# Mutational analysis of a minibinder against a Sphingomonadales NlpC/P60 protein

The binder covered a mixed nonpolar and charged surface on an NlpC/P60 domain-containing protein from Sphingomonadales. The site comprised a short helical segment of alanines and leucine, flanking strand residues that included a histidine and two arginines, and several nearby loops. Nothing was measured experimentally; all structures and binding effects were predicted by computation.

Target sequence: MSGDRIAAAAADLIGARFKLNGRDPQTGLDCVGVVLAALAVTGRTAPPLPPYSMRRTQLTPFDRLATGQGLRAVDGRSEAGDVLVFRTGPAQWHAAIALPCGQIVHAHAALRRVVGSPVPPDWTIVRHWRL

Starting binder, 75 residues: DKEEMKRELWAFAEFLEDAVDRKGIDEKEAKEYLETLKRLKEELKETDDEDDLDELMYIAYQMRVEIRRLIARQQ

Here is the predicted structure of the unmutated complex.
Amino acid sequence: MSGDRIAAAAADLIGARFKLNGRDPQTGLDCVGVVLAALAVTGRTAPPLPPYSMRRTQLTPFDRLATGQGLRAVDGRSEAGDVLVFRTGPAQWHAAIALPCGQIVHAHAALRRVVGSPVPPDWTIVRHWRL
Amino acid sequence: DKEEMKRELWAFAEFLEDAVDRKGIDEKEAKEYLETLKRLKEELKETDDEDDLDELMYIAYQMRVEIRRLIARQQ
């Protein structure tokens, strides 16, 4: 299933460098970059996206990413390969790829690398997308 | 005003390091964040590029979020 391929591709990105506005696993990825790189195994390509402001993250780029990739909004529990967007703080949004067993892959700016981890308990899902 | 941004970011990084120490966060849990702050300060000394400064600011902002989570977990 394409979800399993997306999740496997995302897991392969663990350890890649964090780079704000990064789109290439060899030079670095941000949270959008992780999602786009994982979706690329399905043959999808993303158009160039405008750079984010370093002082804030807006929800609109995540919505544009999902709709531009042909993802559909879903309800219910996460499945491997889903794209999740979280509220992580006031006016802070973050995207990740769901793995099995409640894990996610995402670009961790404070650790400066892509990680796999459980979802932090204070993050709430605000968007749930599936290919 | 790159020099002002660099001064503010340096002061912010030191504020974050002090918050870890003053709030009694377990050093093992905070170790990687403290190492990131140290490297960020060293990079700040050498950078003149605005995009690199923007990235360092973003990292420091996210570091505050993570440190506040560690503090909240200890209570």

The binder approached with its second and third helices. On helix 2, E32, Y33 and T36 met target residues A110 to R113, while R39 and E43 lay near target R112. On helix 3, E55 contacted target L20 and R112, Y58 and I59 covered the nonpolar patch around target F18 and A109, and E66 and R69 reached target H108 and D122, respectively. Each round mutated the best design so far, called the template. Residues belong to the binder unless marked as the target's.

## 1. L40→M

L40→M, in helix 2, was predicted to be neutral. The leucine had no persistent contact with the target, and the longer methionine only grazed target R112. The close approach of R39 to that like-charged arginine disappeared, without a net benefit. The starting design remained the template.

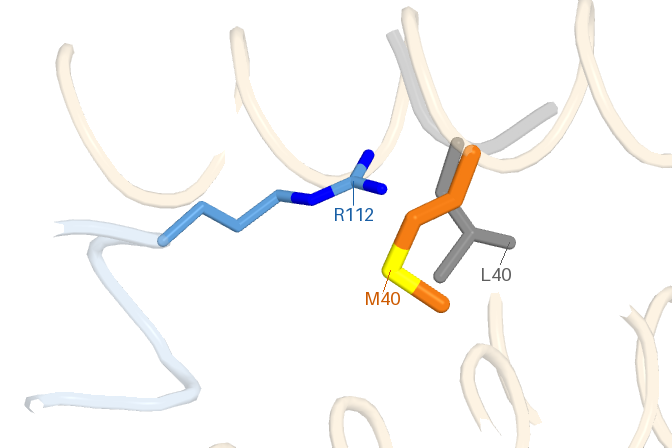
L40→M beside target R112, with the old side chain in gray, the new one in orange and the target residue in blue. These views use one predicted model apiece and draw its polar contacts as dashes; the text goes by what most predictions agree on, which may be fewer bonds.

## 2. E55→F/M57→Y/I59→F

The calculation strongly disfavored E55→F/M57→Y/I59→F, in helix 3. In the template, E55 hydrogen-bonded to the backbone of target L20 and formed a salt bridge with target R112. M57 rested on target M54, and I59 on target F18, A109 and R112. With aromatic rings at all three positions, the binder could not be placed reliably. Lost polar interactions or crowding could have been responsible, but the mutations were not separated.

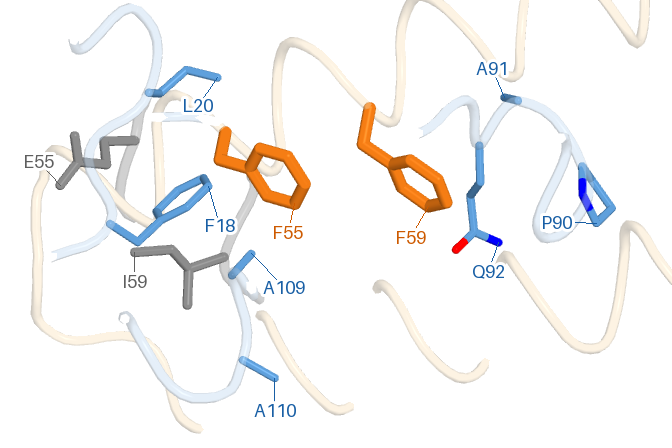
E55→F and I59→F, shown with target residues including F18, L20, A109 and A110.

## 3. Y58→H

Y58→H had a large negative predicted effect. The tyrosine, on helix 3, lay against target F18, L20, M54 and A109, whereas the variant had no well-defined binding mode. Histidine is smaller and more polar, and was probably a poor substitute for covering this hydrophobic patch.

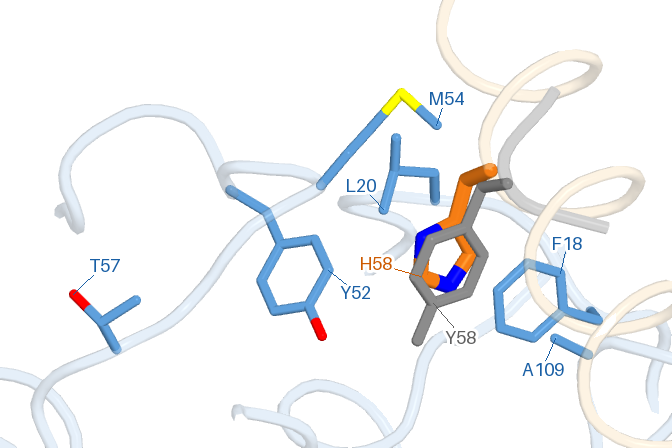
Y58→H among target residues including F18, L20, M54 and A109.

## 4. V65→Q

V65→Q was computed to be favorable. At this helix 3 position, both valine and glutamine made only glancing contact with target T88 and Q92, so the contacts did not explain the gain. Glutamine generally suits a helix and a polar interface edge better than β-branched valine does, which may have contributed. The variant became the template.

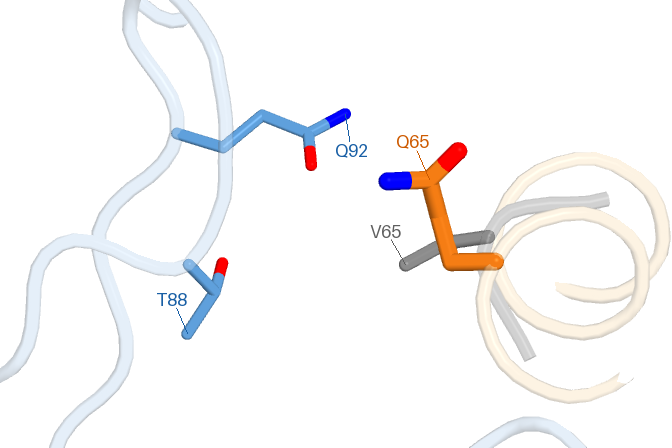
V65→Q with target T88 and Q92.

## 5. E32→L

E32→L, in helix 2, was predicted to be strongly deleterious. Leucine kept the glutamate's contact with target L111 but could not replace its salt bridge to target R113. Nearby, Y33 lost contact with target L111, and T36 lost its hydrogen bond to the backbone of target A110. A new hydrogen bond from Q62 to target Q92 did not compensate. The charge pair may therefore have helped hold this part of helix 2 in position.

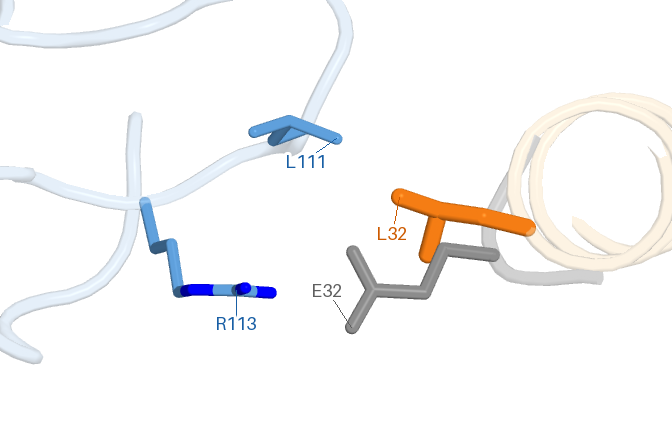
E32→L with target L111 and R113.

## 6. E55→Q

The predicted effect of E55→Q was strongly negative. Glutamine preserved the hydrogen bond to the backbone of target L20 and lay against target K19 and L20, but the salt bridge to target R112 was gone. Elsewhere, E66 gained contact with target A110, and I59 lost contact with target A109. Because glutamine is nearly the same size and shape as glutamate, the result pointed to the negative charge as the important feature.

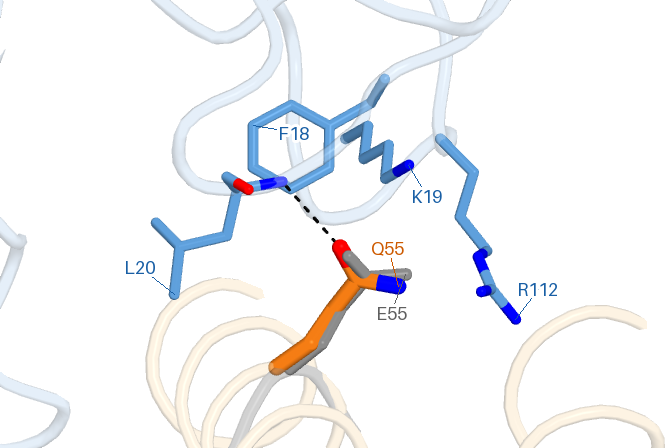
E55→Q with target F18, K19, L20 and R112.

## 7. D54→G/E66→V/R69→K

D54→G/E66→V/R69→K, spread along helix 3, was computed to be highly unfavorable. Glycine removed the light contact of D54 with target L20 and M54. Valine only brushed target H108 and A110, where E66 had rested against the histidine. Lysine retained the salt bridge from position 69 to target D122 but not the contact with target P120. Reduced packing and the lower helix propensity of glycine and valine were plausible causes, though no single mutation could be blamed.

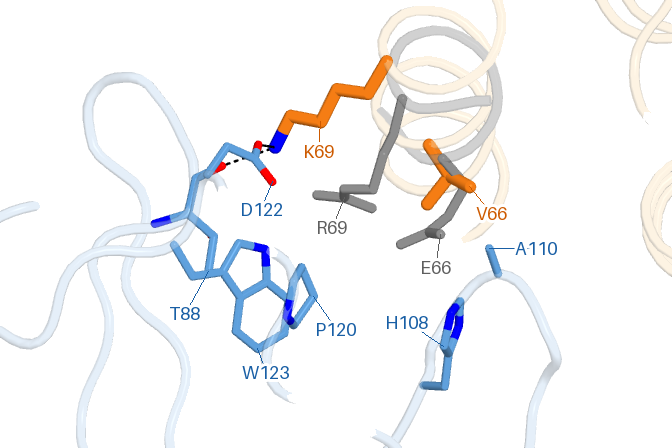
E66→V and R69→K, shown with target residues including H108, A110, P120 and D122.

## 8. Y33→R

The calculation neither favored nor disfavored Y33→R, in helix 2. Arginine lay against target L111 as tyrosine had, presumably using the aliphatic part of its long side chain. E66 gained a hydrogen bond to target H108 and a contact with target A110, with no overall advantage. An aromatic ring thus appeared dispensable here, although the template kept Y33.

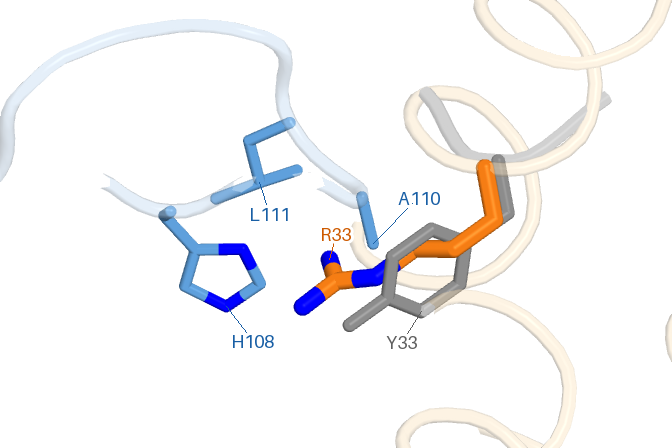
Y33→R with target H108, A110 and L111.

## 9. E55→I

E55→I was strongly disfavored by the calculation. No reliable complex emerged, so the contacts of the isoleucine could not be assessed. Its hydrocarbon side chain can neither pair with target R112 nor hydrogen-bond to the backbone of target L20, and the loss of both glutamate functions was the likely cause.

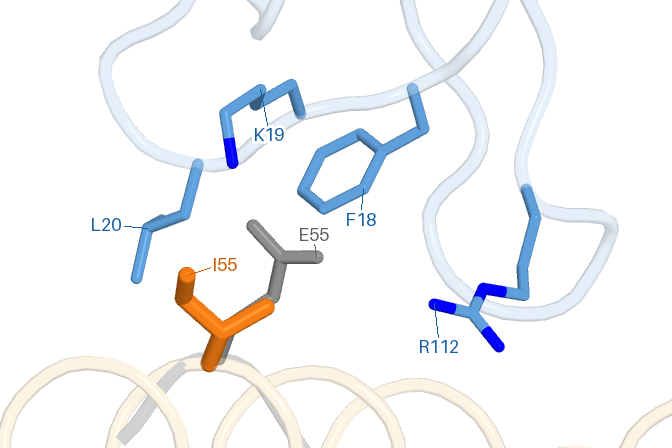
E55→I superimposed on the template's pose, with target F18, K19, L20 and R112.

## 10. Y33→L

For Y33→L, the predicted effect was large and negative. Unlike tyrosine and arginine, leucine did not maintain contact with target L111 or any other target residue. The hydrogen bond from T36 to the backbone of target A110 was also lost, as was the contact between I59 and target A109. Together with round 8, this suggested that reach mattered more than hydrophobicity at position 33.

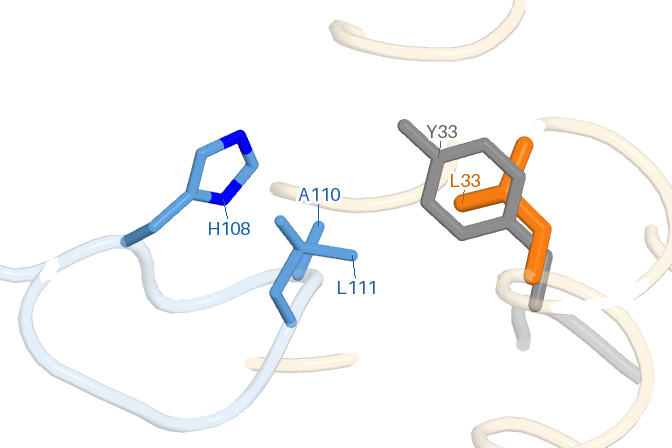
Y33→L with target H108, A110 and L111.

## 11. E55→V

E55→V was predicted to be highly deleterious. As with isoleucine, the binder's placement on the target became uncertain. Valine is short, nonpolar and β-branched, so it probably sacrificed the polar links to target L20 and R112 while also supporting helix 3 less well.

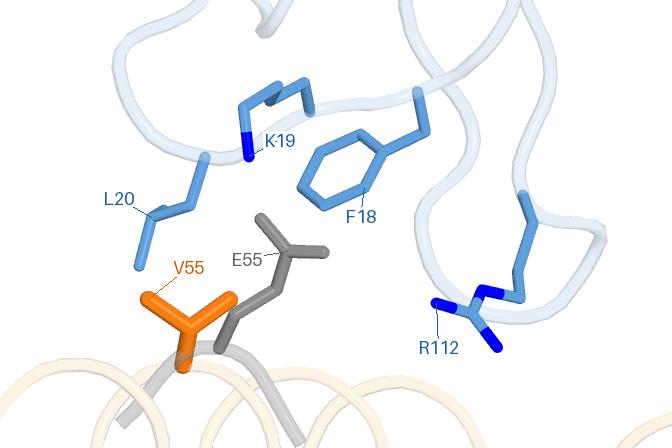
E55→V overlaid on the template's pose, with target F18, K19, L20 and R112.

## 12. D54→Y

The calculation heavily disfavored D54→Y, in helix 3. The aspartate had only skimmed target L20 and M54, whereas tyrosine settled against target L20 and hydrogen-bonded to target S53. Q62 also gained a hydrogen bond to target Q92. These added contacts did not account for the outcome. Loss of the negative charge or the bulk of the ring may have carried a cost that outweighed them.

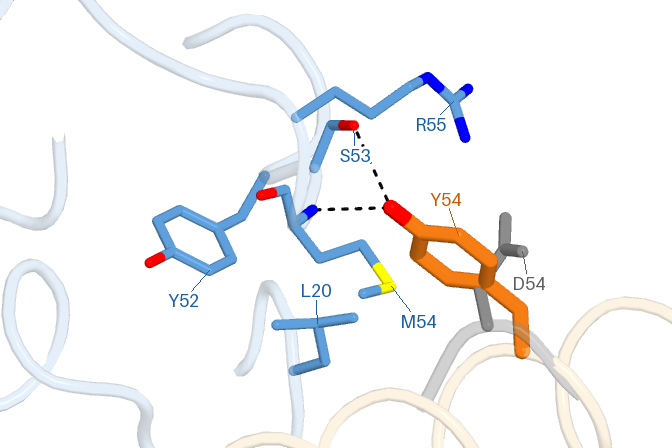
D54→Y with target L20, Y52, S53, M54 and R55.

## 13. E43→A

E43→A was computed to be very unfavorable. E43 had formed a salt bridge from helix 2 to target R112, and the alanine variant gave no dependable binding mode. Since alanine is well tolerated in helices, the missing carboxylate was a likelier explanation than damage to the helix. Target R112 appeared to need acidic partners from both helices, E43 as well as E55.

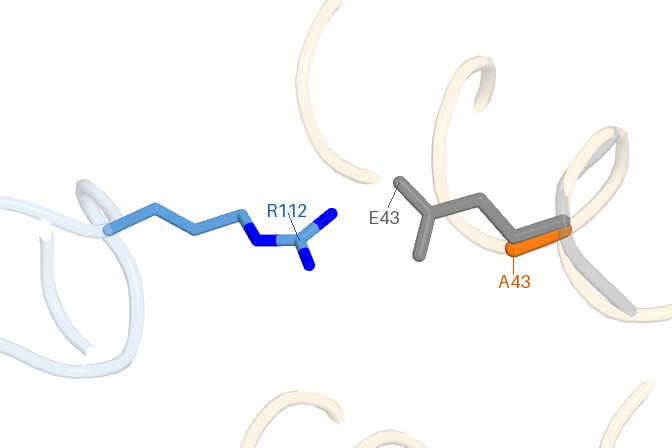
E43→A superimposed on the template's pose, with target R112.

## 14. E66→S

The predicted effect of E66→S was negative. The glutamate, toward the end of helix 3, had lain against target H108, while serine made only marginal contact with target H108 and A110. I59 also lost its contact with target A109. Serine was probably too short to cover this part of the site, consistent with the similarly faint contacts of valine in round 7.

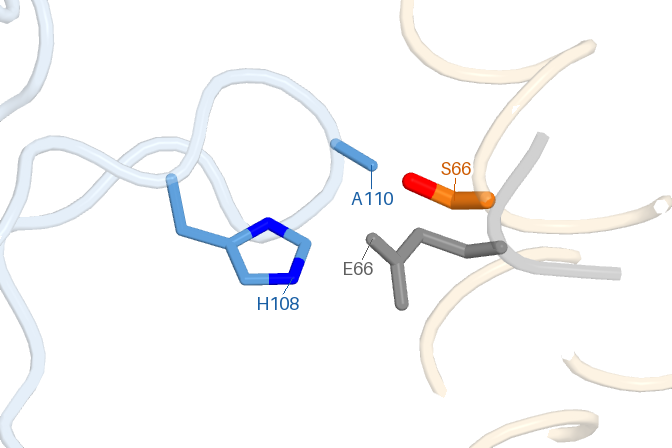
E66→S with target H108 and A110.

## 15. D54→E

D54→E was predicted to be neutral. Glutamate kept the charge of aspartate and its slight contact with target L20 and M54, adding only a light touch on target S53. In contrast to tyrosine, either acid seemed acceptable at this peripheral position. The template was left unchanged.

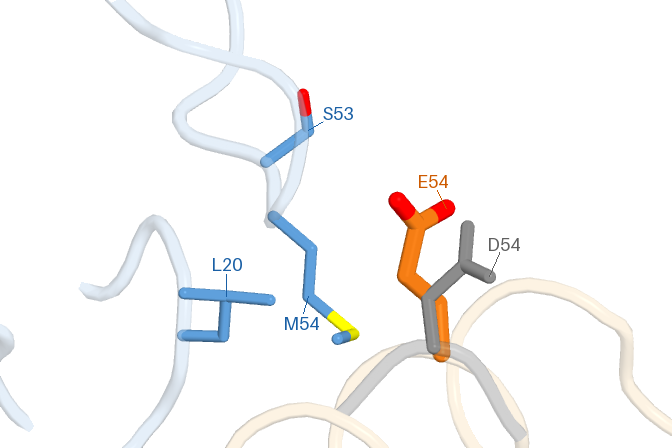
D54→E with target L20, S53 and M54.

## 16. E55→R

The charge reversal E55→R was computed to be strongly unfavorable. The variant could not be positioned on the target with any certainty. Arginine would have put a positive charge where glutamate had paired with target R112, with target K19 also nearby, so attraction was probably replaced by repulsion.

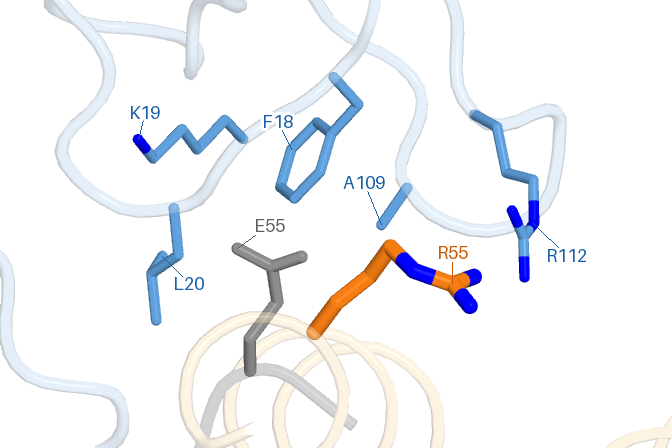
E55→R with target F18, K19, L20, A109 and R112.

## 17. E32→F

E32→F was disfavored by the calculation. The ring lay against target A110 and L111, but the salt bridge to target R113 was lost. Y33 again separated from target L111, and T36 lost both its hydrogen bond to the backbone of target A110 and its contact with target R112. E55 gained contact with target F18. The penalty was smaller than with leucine, perhaps because the ring covered more surface, but neither hydrophobic residue matched glutamate.

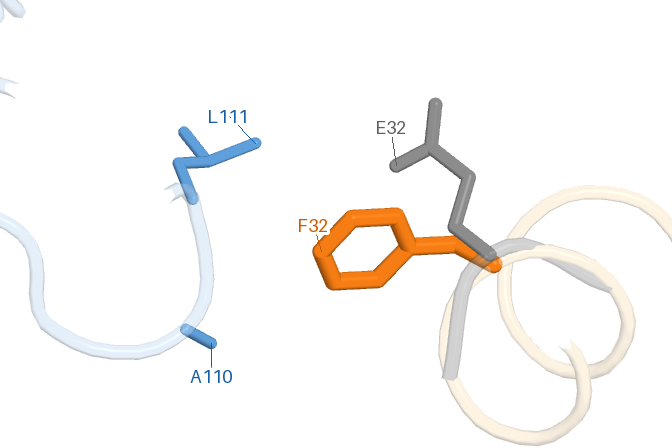
E32→F with target A110 and L111, with the template binder overlaid on the variant's pose.

## 18. D26→A/R39→E/D54→E

D26→A/R39→E/D54→E was predicted to be beneficial. Position 26, in a loop, had no lasting target contact before or after. On helix 2, R39 had grazed the like-charged target R112, and E39 now formed a salt bridge with it. On helix 3, E54 made fuller contact with target L20, and E66 gained contact with target A110.

The new charge pair was a plausible source of the gain, since D54→E alone had been neutral. However, neither R39→E nor D26→A was tested alone, so the benefit could be assigned only to the combination. All three mutations joined V65→Q in the new template.

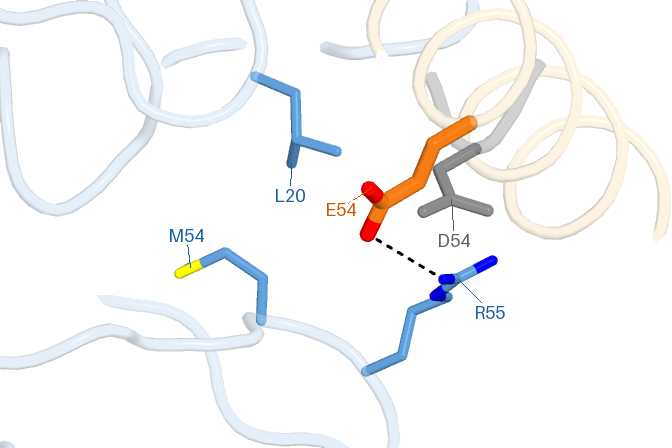
D54→E with target L20, M54 and R55.

## 19. E55→R

On the updated template, E55→R again had a strongly negative predicted effect. E55 had contacted target K19 and L20, hydrogen-bonded to the latter's backbone and paired with target R112. With arginine in its place, no trustworthy arrangement of the complex was found. The added acid at position 39 evidently could not offset the reversal, and the template was retained.

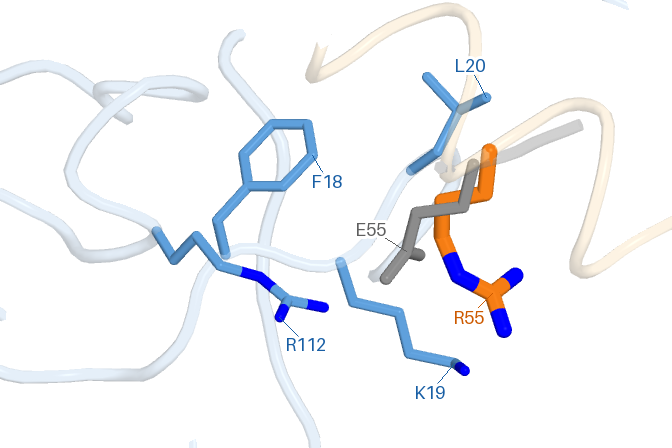
E55→R overlaid on the updated template's pose, with target F18, K19, L20 and R112.

## Best design

The best design carried D26→A/R39→E/D54→E/V65→Q. It was computed to be far more favorable than the starting binder, and its interface was predicted with confidence.

Final sequence: DKEEMKRELWAFAEFLEDAVDRKGIAEKEAKEYLETLKELKEELKETDDEDDLEELMYIAYQMRQEIRRLIARQQ

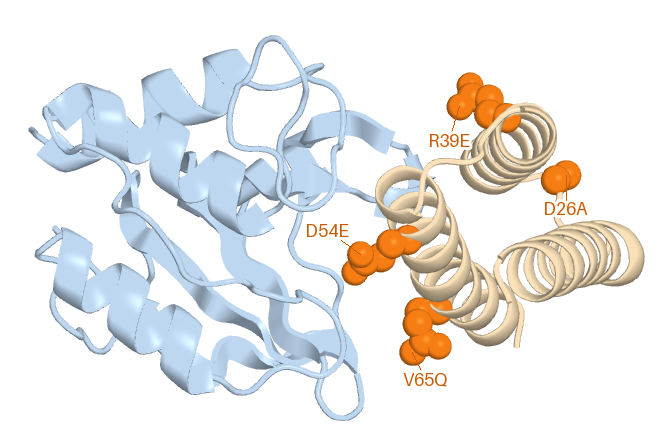
The final complex, with the target in pale blue, the binder in pale orange and the side chains that differ from the start as orange spheres.

## What the predictions favored

The clearest preference was for acidic side chains facing the target's arginines. E43 and E55 paired with target R112, joined by E39 in the best design, while E32 paired with target R113. Every replacement tried at positions 32, 43 and 55 was disfavored, including the close substitution of glutamine for E55.

The nonpolar surface around target F18, L20, M54 and A109 favored the large ring of Y58 over histidine, with I59 alongside. Position 33 suited a side chain long enough to reach target L111, either tyrosine or arginine, and position 66 suited glutamate over serine against target H108. T36, Q62, M63 and R69 completed the modelled interface but were not varied individually. At the edges, the predictions accepted either acid at position 54 and preferred glutamine to valine at position 65.

The changes to avoid, by these predictions, were neutralizing or reversing the charges that faced target R112 and R113, shortening the side chains at positions 33, 58 and 66, and exchanging interface acids for hydrophobic or aromatic residues, even where the exchange added contacts.